# Nanobody edits against transcription elongation factor 1 homolog

The target was transcription elongation factor 1 homolog, from Ecdysozoa.

Target sequence: MGRRKSKRKGAPRKKNIQPLPILFDCPFCNHKQSCEAKLDKAKKIGRITCTVCQEFFQTHINYLTEAIDVFNDWIDACEEEN

Starting nanobody, numbered sequentially along the chain: EVQLVESGGGLVQAGGSLRLSCAASGSVSNVLSMGWYRQAPGKQRVVVASILSSGYTHYSNSVKGRFTISRDNAKNTVYLQMNSLKPEDTAVYYCWLLRRTFESYWGQGTQVTVSS

Structure prediction before any mutation:
């Protein structure tokens, strides 16, 4: 004897709070949106890596640092060498 | 608009050398990098080498030690010296130019054929 029991309704109140990653174009291999900055605010370390050519940069960050700041520092550091 | 013209391709025996050139003309300003891709028949374009306006260089693992990229900033020209060529280097070589705004431009390609 099958009887539908009262069902638990999913709570529609949950939000997906996984923001889209911020990706940057790679200056070394010219791939679009292949570079992602990862910011470890607890260790105060920001790191950006191209997933195609594996070029990377790491720098000190603070609580105000954003992904674009790490990327811009990377470009500046590369242009300062040589 | 930026126009890129590659030259220097051709047929060469394995172990030989070629030098590719890519001259940029038109509204050439705020260049961040220039470089080379290659595409073998039936394959995707892959990065070969690149050089930032500052002179920093990048090479793919398959060409390190054999290829040298260089740039003449006054002429907006990039060069690829290809030594110790192998049959697997056979491809169409495409030049690119990337502005600091991340607009990119591509040349029409130059054929490199390495015979054994």
């Amino acid at each position: 004897m099958g009887r539908r029991k009262s069902k638990r309704k999913g709570a529609p109140r949950k939000k997906n709070i996984q923001p889209l990653p911020i990706l940057f174009d790679c200056p070394f291999c010219n791939h679009k949106q292949s570079c992602e900055a990862k910011l470890d605010k607890a260790k105060k370390i920001g790191r950006i890596t191209c997933t195609v050519c594996q070029e990377f940069f790491q720098t000190h960050i603070n609580y105000l640092t954003e992904a674009i700041d790490v990327f811009n520092d990377w470009i500046d550091a590369c242009e300062e060498e040589n | 608009e930026v126009q890129l013209v590659e030259s220097g391709g051709g047929l060469v025996q394995a172990g030989g050398s070629l030098r590719l050139s890519c001259a940029a003309s038109g509204s050439v300003s705020n260049v961040l990098s220039m470089g080379w891709y290659r595409q073998a028949p039936g394959k995707q374009r892959v990065v070969v080498a690149s050089i930032l306006s500052s002179g920093y260089t990048h090479y793919s693992n398959s060409v390190k030690g054999r290829f040298t990229i260089s740039r003449d900033n006054a002429k907006n020209t990039v060069y690829l010296q290809m030594n110790s060529l192998k049959p697997e280097d056979t491809a169409v070589y495409y030049c690119w130019l990337l502005r600091r705004t991340f607009e990119s431009y591509w040349g029409q390609g130059t054929q490199v054929t390495v015979s054994s």

All structures and outcomes here were computed predictions, and none was measured.

## Phe102Asp

Phe102Asp, in the binder's CDR3, brought a large predicted loss against the starting design, which remained the reference. The ring had rested on target Asp25 and Phe71, and the variant could not be placed reliably. Aspartate probably gave up hydrophobic packing while bringing a like charge near Asp25.

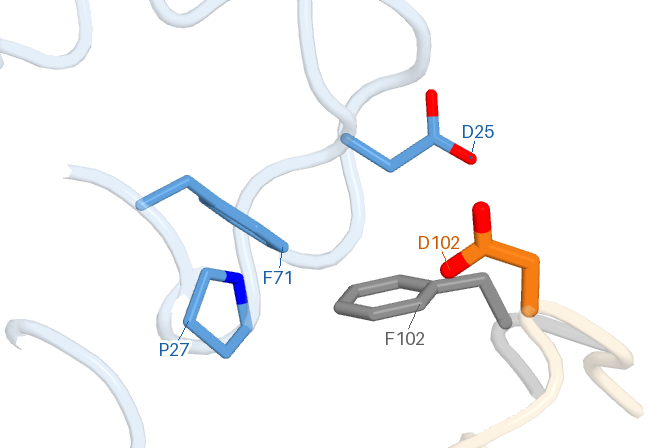
Phe102Asp overlaid on the earlier pose near target Asp25, Pro27 and Phe71, with the old side chain gray, the new one orange and target residues blue. These views use one predicted model apiece and draw its polar contacts as dashes; a bond that most other predictions lack is treated as absent in the text.

## Ser104Asp

Computed binding went up with Ser104Asp in CDR3. Serine had only grazed target Asn30 and Lys32, whereas aspartate formed a hydrogen bond to the first and a salt bridge to the second. Its charge appeared to suit this loop, although binder Arg100 also gained a salt bridge to target Asp76. This design became the reference.

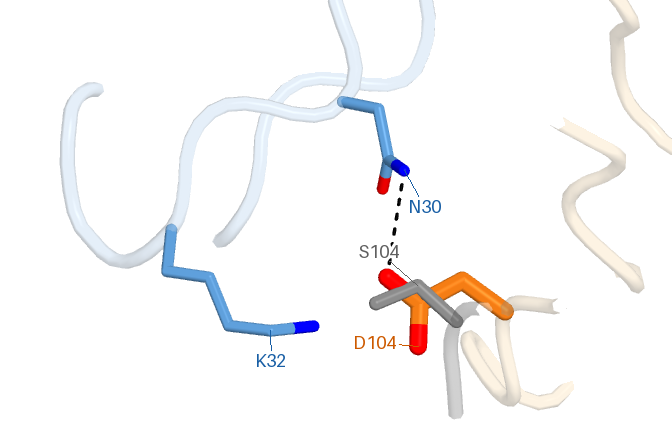
Ser104Asp beside target Asn30 and Lys32.

## His58Lys

His58Lys in CDR2 was disfavored by the calculation. Histidine had touched target Cys53 and hydrogen-bonded to Glu55. Lysine bonded to the Cys53 backbone and formed a salt bridge with Glu55, so the contacts did not explain the loss.

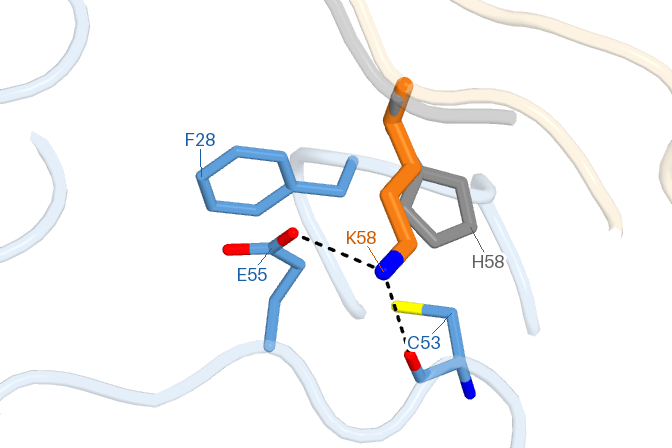
His58Lys with target Phe28, Cys53 and Glu55.

## Arg100Trp

Arg100Trp in CDR3 left computed binding about level and was not kept. Arginine had lain against Ile75 and Glu79 on the target helix, with salt bridges to Asp76 and Glu79. Tryptophan covered Ile75, Cys78 and Glu79, and this broader packing may have offset the lost charge pairs.

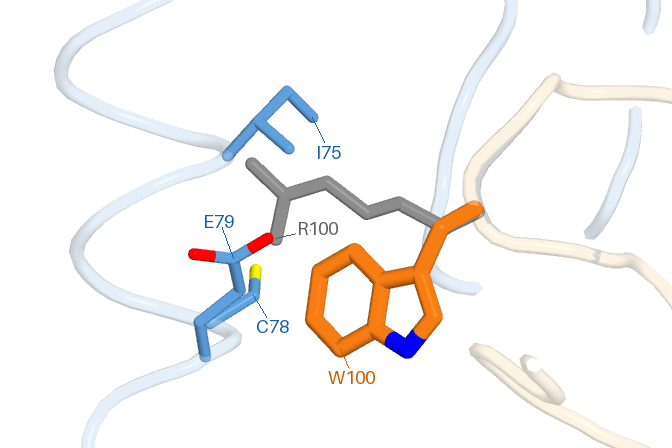
Arg100Trp near target Ile75, Cys78 and Glu79, with the old binder overlaid on the new pose.

## Trp96Gln

The CDR3 edit Trp96Gln was expected to reduce affinity sharply. Tryptophan had pressed against target Cys29 and Asn30, but glutamine hardly reached Asn30, and binder Asp104 lost its salt bridge to target Lys32. A smaller, polar side chain probably could not support this loop as the broad ring had.

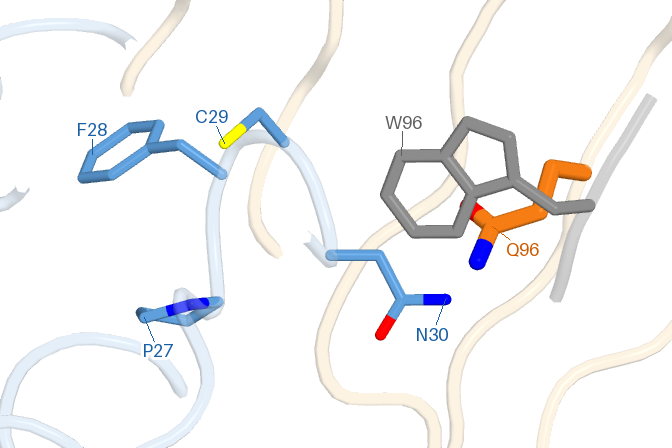
Trp96Gln beside target Pro27, Phe28, Cys29 and Asn30.

## Phe102Tyr

With Phe102Tyr, computed binding went down steeply. The reference phenylalanine sat among target Asp25, Pro27, Phe71 and Ile75, while the tyrosine design had no dependable binding mode. This mostly nonpolar site may have lacked room or a hydrogen-bond partner for the added hydroxyl.

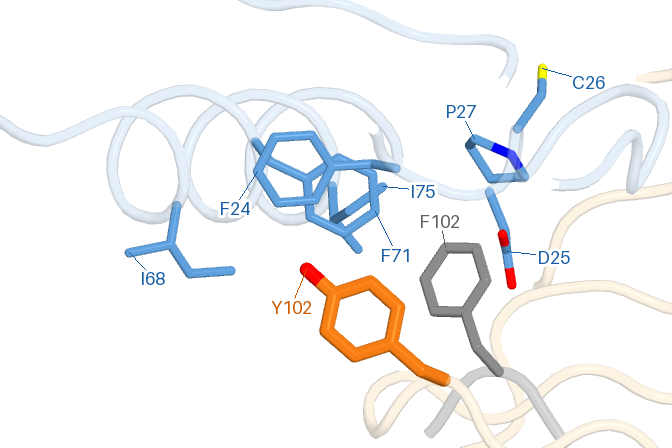
Phe102Tyr among target residues including Asp25, Pro27, Phe71 and Ile75.

## Tyr56Arg

Tyr56Arg in CDR2 gave a predicted gain and joined Ser104Asp in the reference. Tyrosine had contacted target Phe28 and Glu55. Arginine kept only Phe28, which binder His58 now touched too. Attraction to the nearby acidic Glu55 might have helped, but arginine showed no salt bridge.

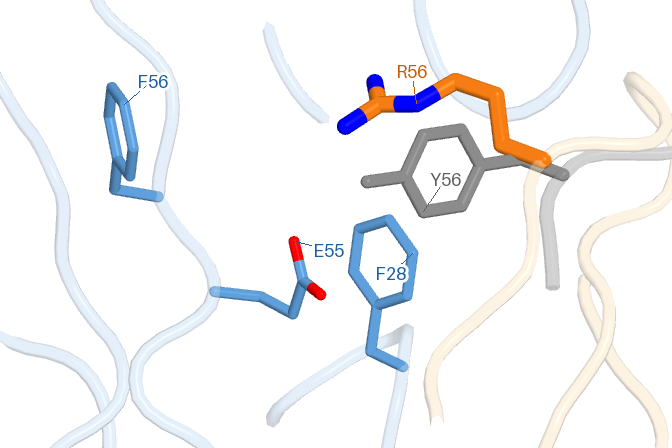
Tyr56Arg with target Phe28, Glu55 and Phe56.

## Ser33Asn

The calculation strongly disfavored Ser33Asn in CDR1. Serine had hydrogen-bonded to the backbone of target Pro27, and with asparagine the complex became uncertain. The longer side chain may have fitted poorly among the neighbors it had in this reference.

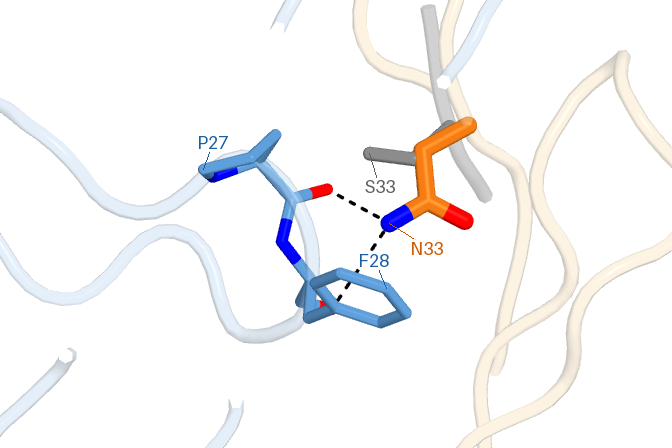
Ser33Asn beside target Pro27 and Phe28.

## Ser53Tyr, Thr57Met and Phe102Leu

Together, Ser53Tyr and Thr57Met in CDR2 and Phe102Leu in CDR3 were expected to reduce affinity. Position 53 lost its hydrogen bond to the backbone of target Cys78, while position 57 stayed in marginal contact with Phe28 and Glu55. Leu102 retained target Phe71 but gave up Asp25, Pro27 and Ile75. The lost bond and the thinner packing were both plausible causes, and this design did not separate them.

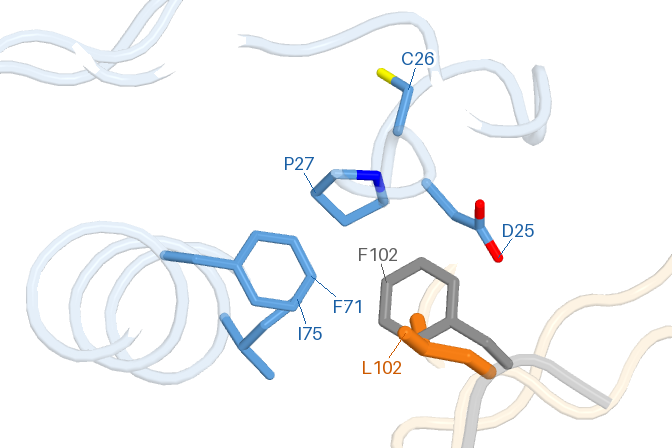
Phe102Leu near target Asp25, Pro27, Phe71 and Ile75.

## Leu98Asp

Leu98Asp in CDR3 produced a large predicted loss. Leucine had leaned on target Asn30, and no trustworthy pose emerged with aspartate. Burying a charge against this loop without a positive partner was a possible cost.

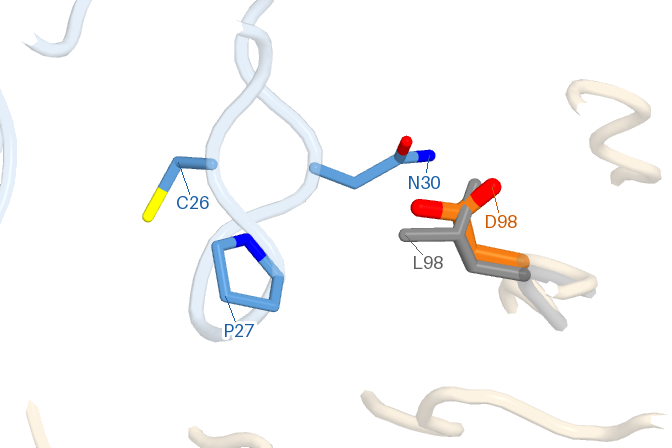
Leu98Asp overlaid on the earlier pose near target Cys26, Pro27 and Asn30.

## Trp96Ile

Trp96Ile sent computed binding far down. Tryptophan had spanned target Phe28, Cys29 and Asn30, of which isoleucine reached only Asn30. Taken with the glutamine design, this suggested that the position needed the ring's size and shape, and that hydrophobicity alone was insufficient.

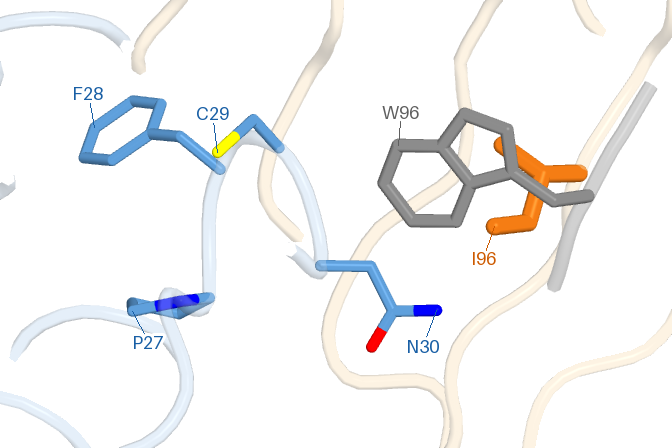
Trp96Ile against target Pro27, Phe28, Cys29 and Asn30.

## Arg100Asn

A predicted loss followed Arg100Asn. Asparagine hydrogen-bonded to target Glu79 but lost the salt bridges to Asp76 and Glu79 and the contact with Ile75. Since uncharged tryptophan had been tolerated, reach along the helix may have mattered as much as charge.

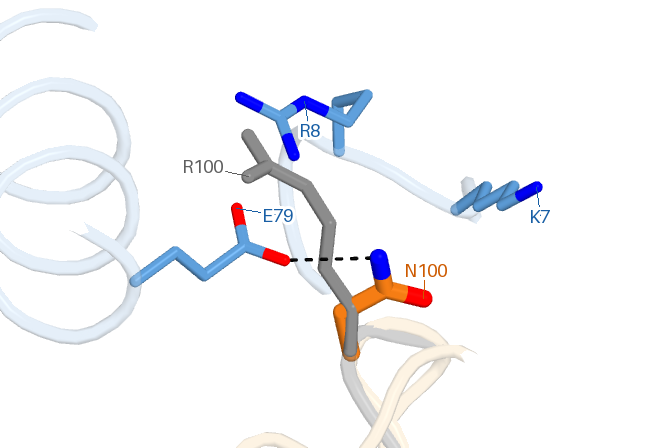
Arg100Asn near target Lys7, Arg8 and Glu79, with the old binder overlaid on the new pose.

## Phe102Met

Phe102Met made little difference to predicted affinity, and the reference kept phenylalanine. Methionine held target Asp25 and Phe71 but not Pro27 or Ile75, while binder Leu98 picked up Pro27. A flexible, nonpolar chain apparently suited the site better than aspartate or tyrosine.

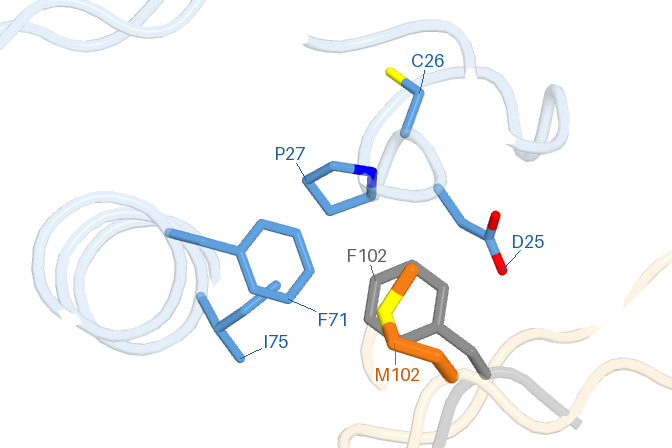
Phe102Met with target Asp25, Pro27, Phe71 and Ile75.

## Leu52Arg

Leu52Arg in CDR2 was heavily disfavored by the calculation. Leucine had nestled against target Phe28 and Cys78, where the loop met the helix. The arginine design could not be positioned with confidence, perhaps because a long, charged chain was mismatched to this nonpolar patch.

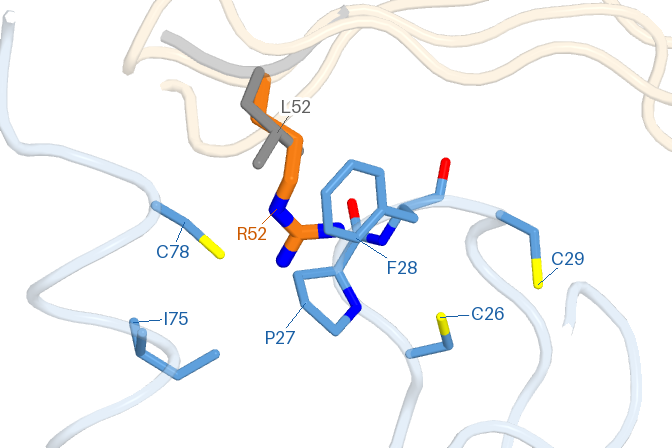
Leu52Arg overlaid on the earlier pose near target Pro27, Phe28, Ile75 and Cys78.

## Ser50Trp

Computed binding dropped sharply with Ser50Trp in CDR2. Serine had hydrogen-bonded to the backbone of target Phe28, and the variant's placement was unresolved. Tryptophan removed the hydroxyl and probably crowded this close approach.

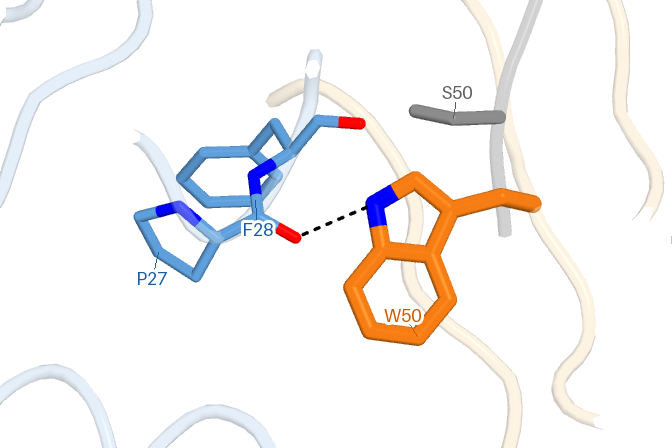
Ser50Trp beside target Pro27 and Phe28.

## Ser33Asn, Leu52Phe and Ser54Lys

The combination of Ser33Asn, Leu52Phe and Ser54Lys was expected to enhance affinity and became the reference. Asn33 preserved the hydrogen bond to the backbone of target Pro27. Phe52 kept leucine's contacts with target Phe28 and Cys78 and added Pro27. Lys54, also in CDR2, exchanged hydrogen bonds to the Cys78 backbone for contact with target Glu79.

Wider nonpolar packing and a positive charge near an acidic helix could both have helped, but no edit could be credited alone. Ser33Asn had been strongly disfavored by itself, so its effect seemed to depend on its neighbors.

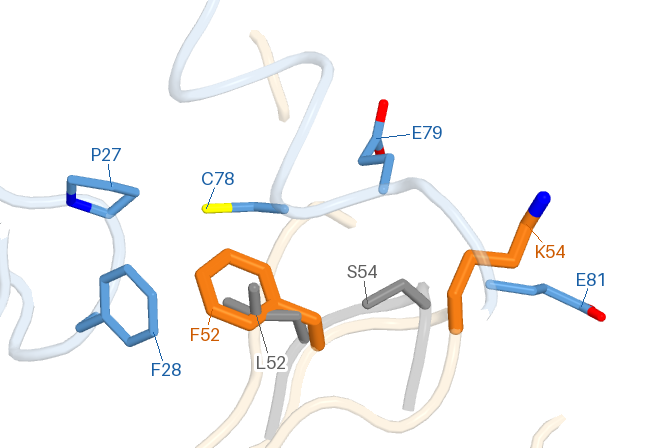
Ser54Lys and Leu52Phe near target Pro27, Phe28, Cys78 and Glu79, with the old binder overlaid on the new pose.

## Thr101Leu

Thr101Leu in CDR3 led to a large predicted loss. Neither residue made lasting contact with the target, and binder Tyr37 even gained packing against target Cys29. The contacts left this result unexplained.

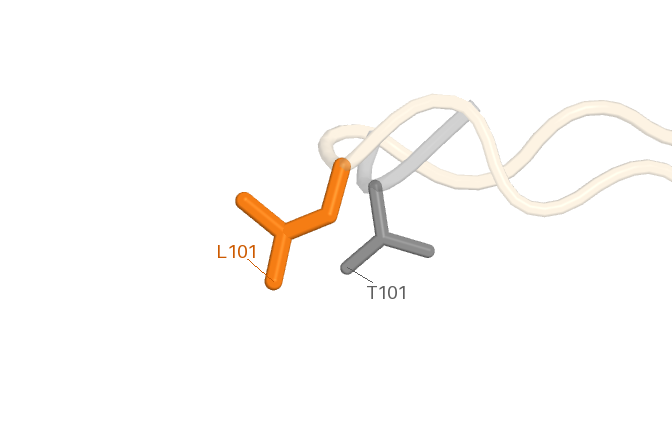
Thr101Leu, with no target residue close enough to be drawn.

## Lys54Arg, Leu98Tyr and Tyr105Trp

The design carrying Lys54Arg, Leu98Tyr and Tyr105Trp was strongly disfavored by the calculation and had no reliable pose. In the reference, Lys54 touched target Glu79, Leu98 touched target Pro27, and Tyr105 in CDR3 had no consistent partner. Crowding at position 98 was one possibility, though the edits were not tested separately.

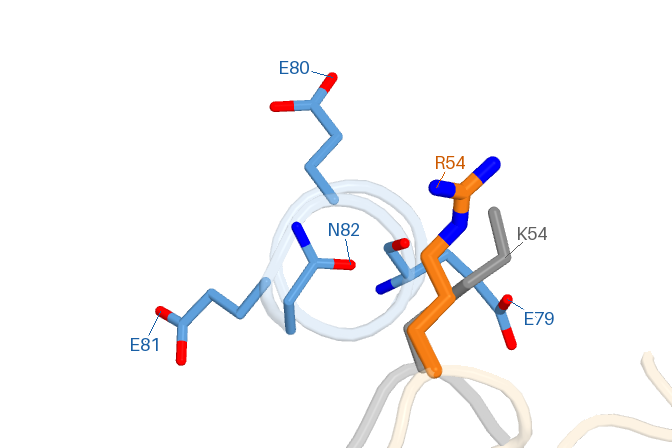
Lys54Arg near target Glu79, Glu80, Glu81 and Asn82.

## Arg56Gln, Phe102Gly and Asp104Ser

Arg56Gln, Phe102Gly and Asp104Ser together were expected to reduce affinity greatly, and no credible complex was found. The edits replaced a side chain lying on target Phe28, removed the ring beside target Phe71 and Ile75, and erased the charge paired with target Lys32. Any of these could have contributed.

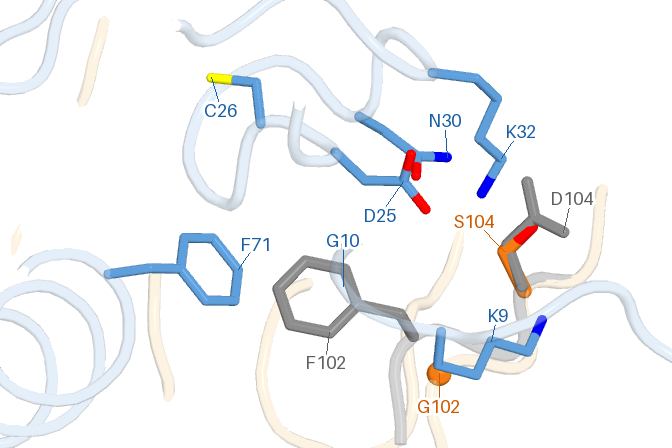
Phe102Gly and Asp104Ser overlaid on the earlier pose near target Asp25, Asn30, Lys32 and Phe71.

## The edits carried forward

The best design carried Ser33Asn, Leu52Phe, Ser54Lys, Tyr56Arg and Ser104Asp. Its computed binding was far above that of the start, and its interface was predicted with confidence.

Best sequence: EVQLVESGGGLVQAGGSLRLSCAASGSVSNVLNMGWYRQAPGKQRVVVASIFSKGRTHYSNSVKGRFTISRDNAKNTVYLQMNSLKPEDTAVYYCWLLRRTFEDYWGQGTQVTVSS

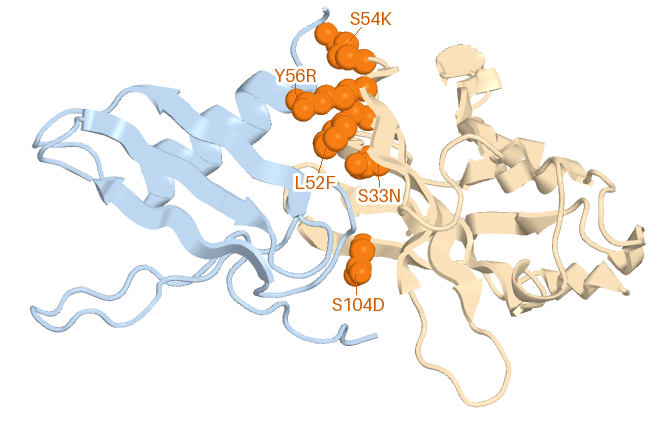
The whole final complex, with the target pale blue, the binder pale orange and side chains that differ from the start as orange spheres.

## What the predictions favored

The predictions favored a binder that covered both the target loop from Asp25 to Lys32 and the helical face from Phe71 to Glu79. Nonpolar binder residues carried the center: a broad ring at 96, phenylalanine or methionine at 102, leucine at 98, and leucine or phenylalanine at 52, the latter tested only with Asn33 and Lys54. Binder Asn33, Ser50 and framework Tyr37 supplied hydrogen bonds to the loop backbone.

Around that center, the calculation preferred Asp104 opposite target Lys32, Arg56 on target Phe28, His58 beside target Glu55, and a large residue such as arginine or tryptophan at 100 along the helix.

The edits predicted to be worth avoiding were aspartate at 98 or 102, arginine at 52, tyrosine at 102, bulk at 50, smaller residues at 96 or 100, lysine at 58, and Ser33Asn on its own. Threonine was also strongly favored over leucine at 101, despite making no stable contact with the target.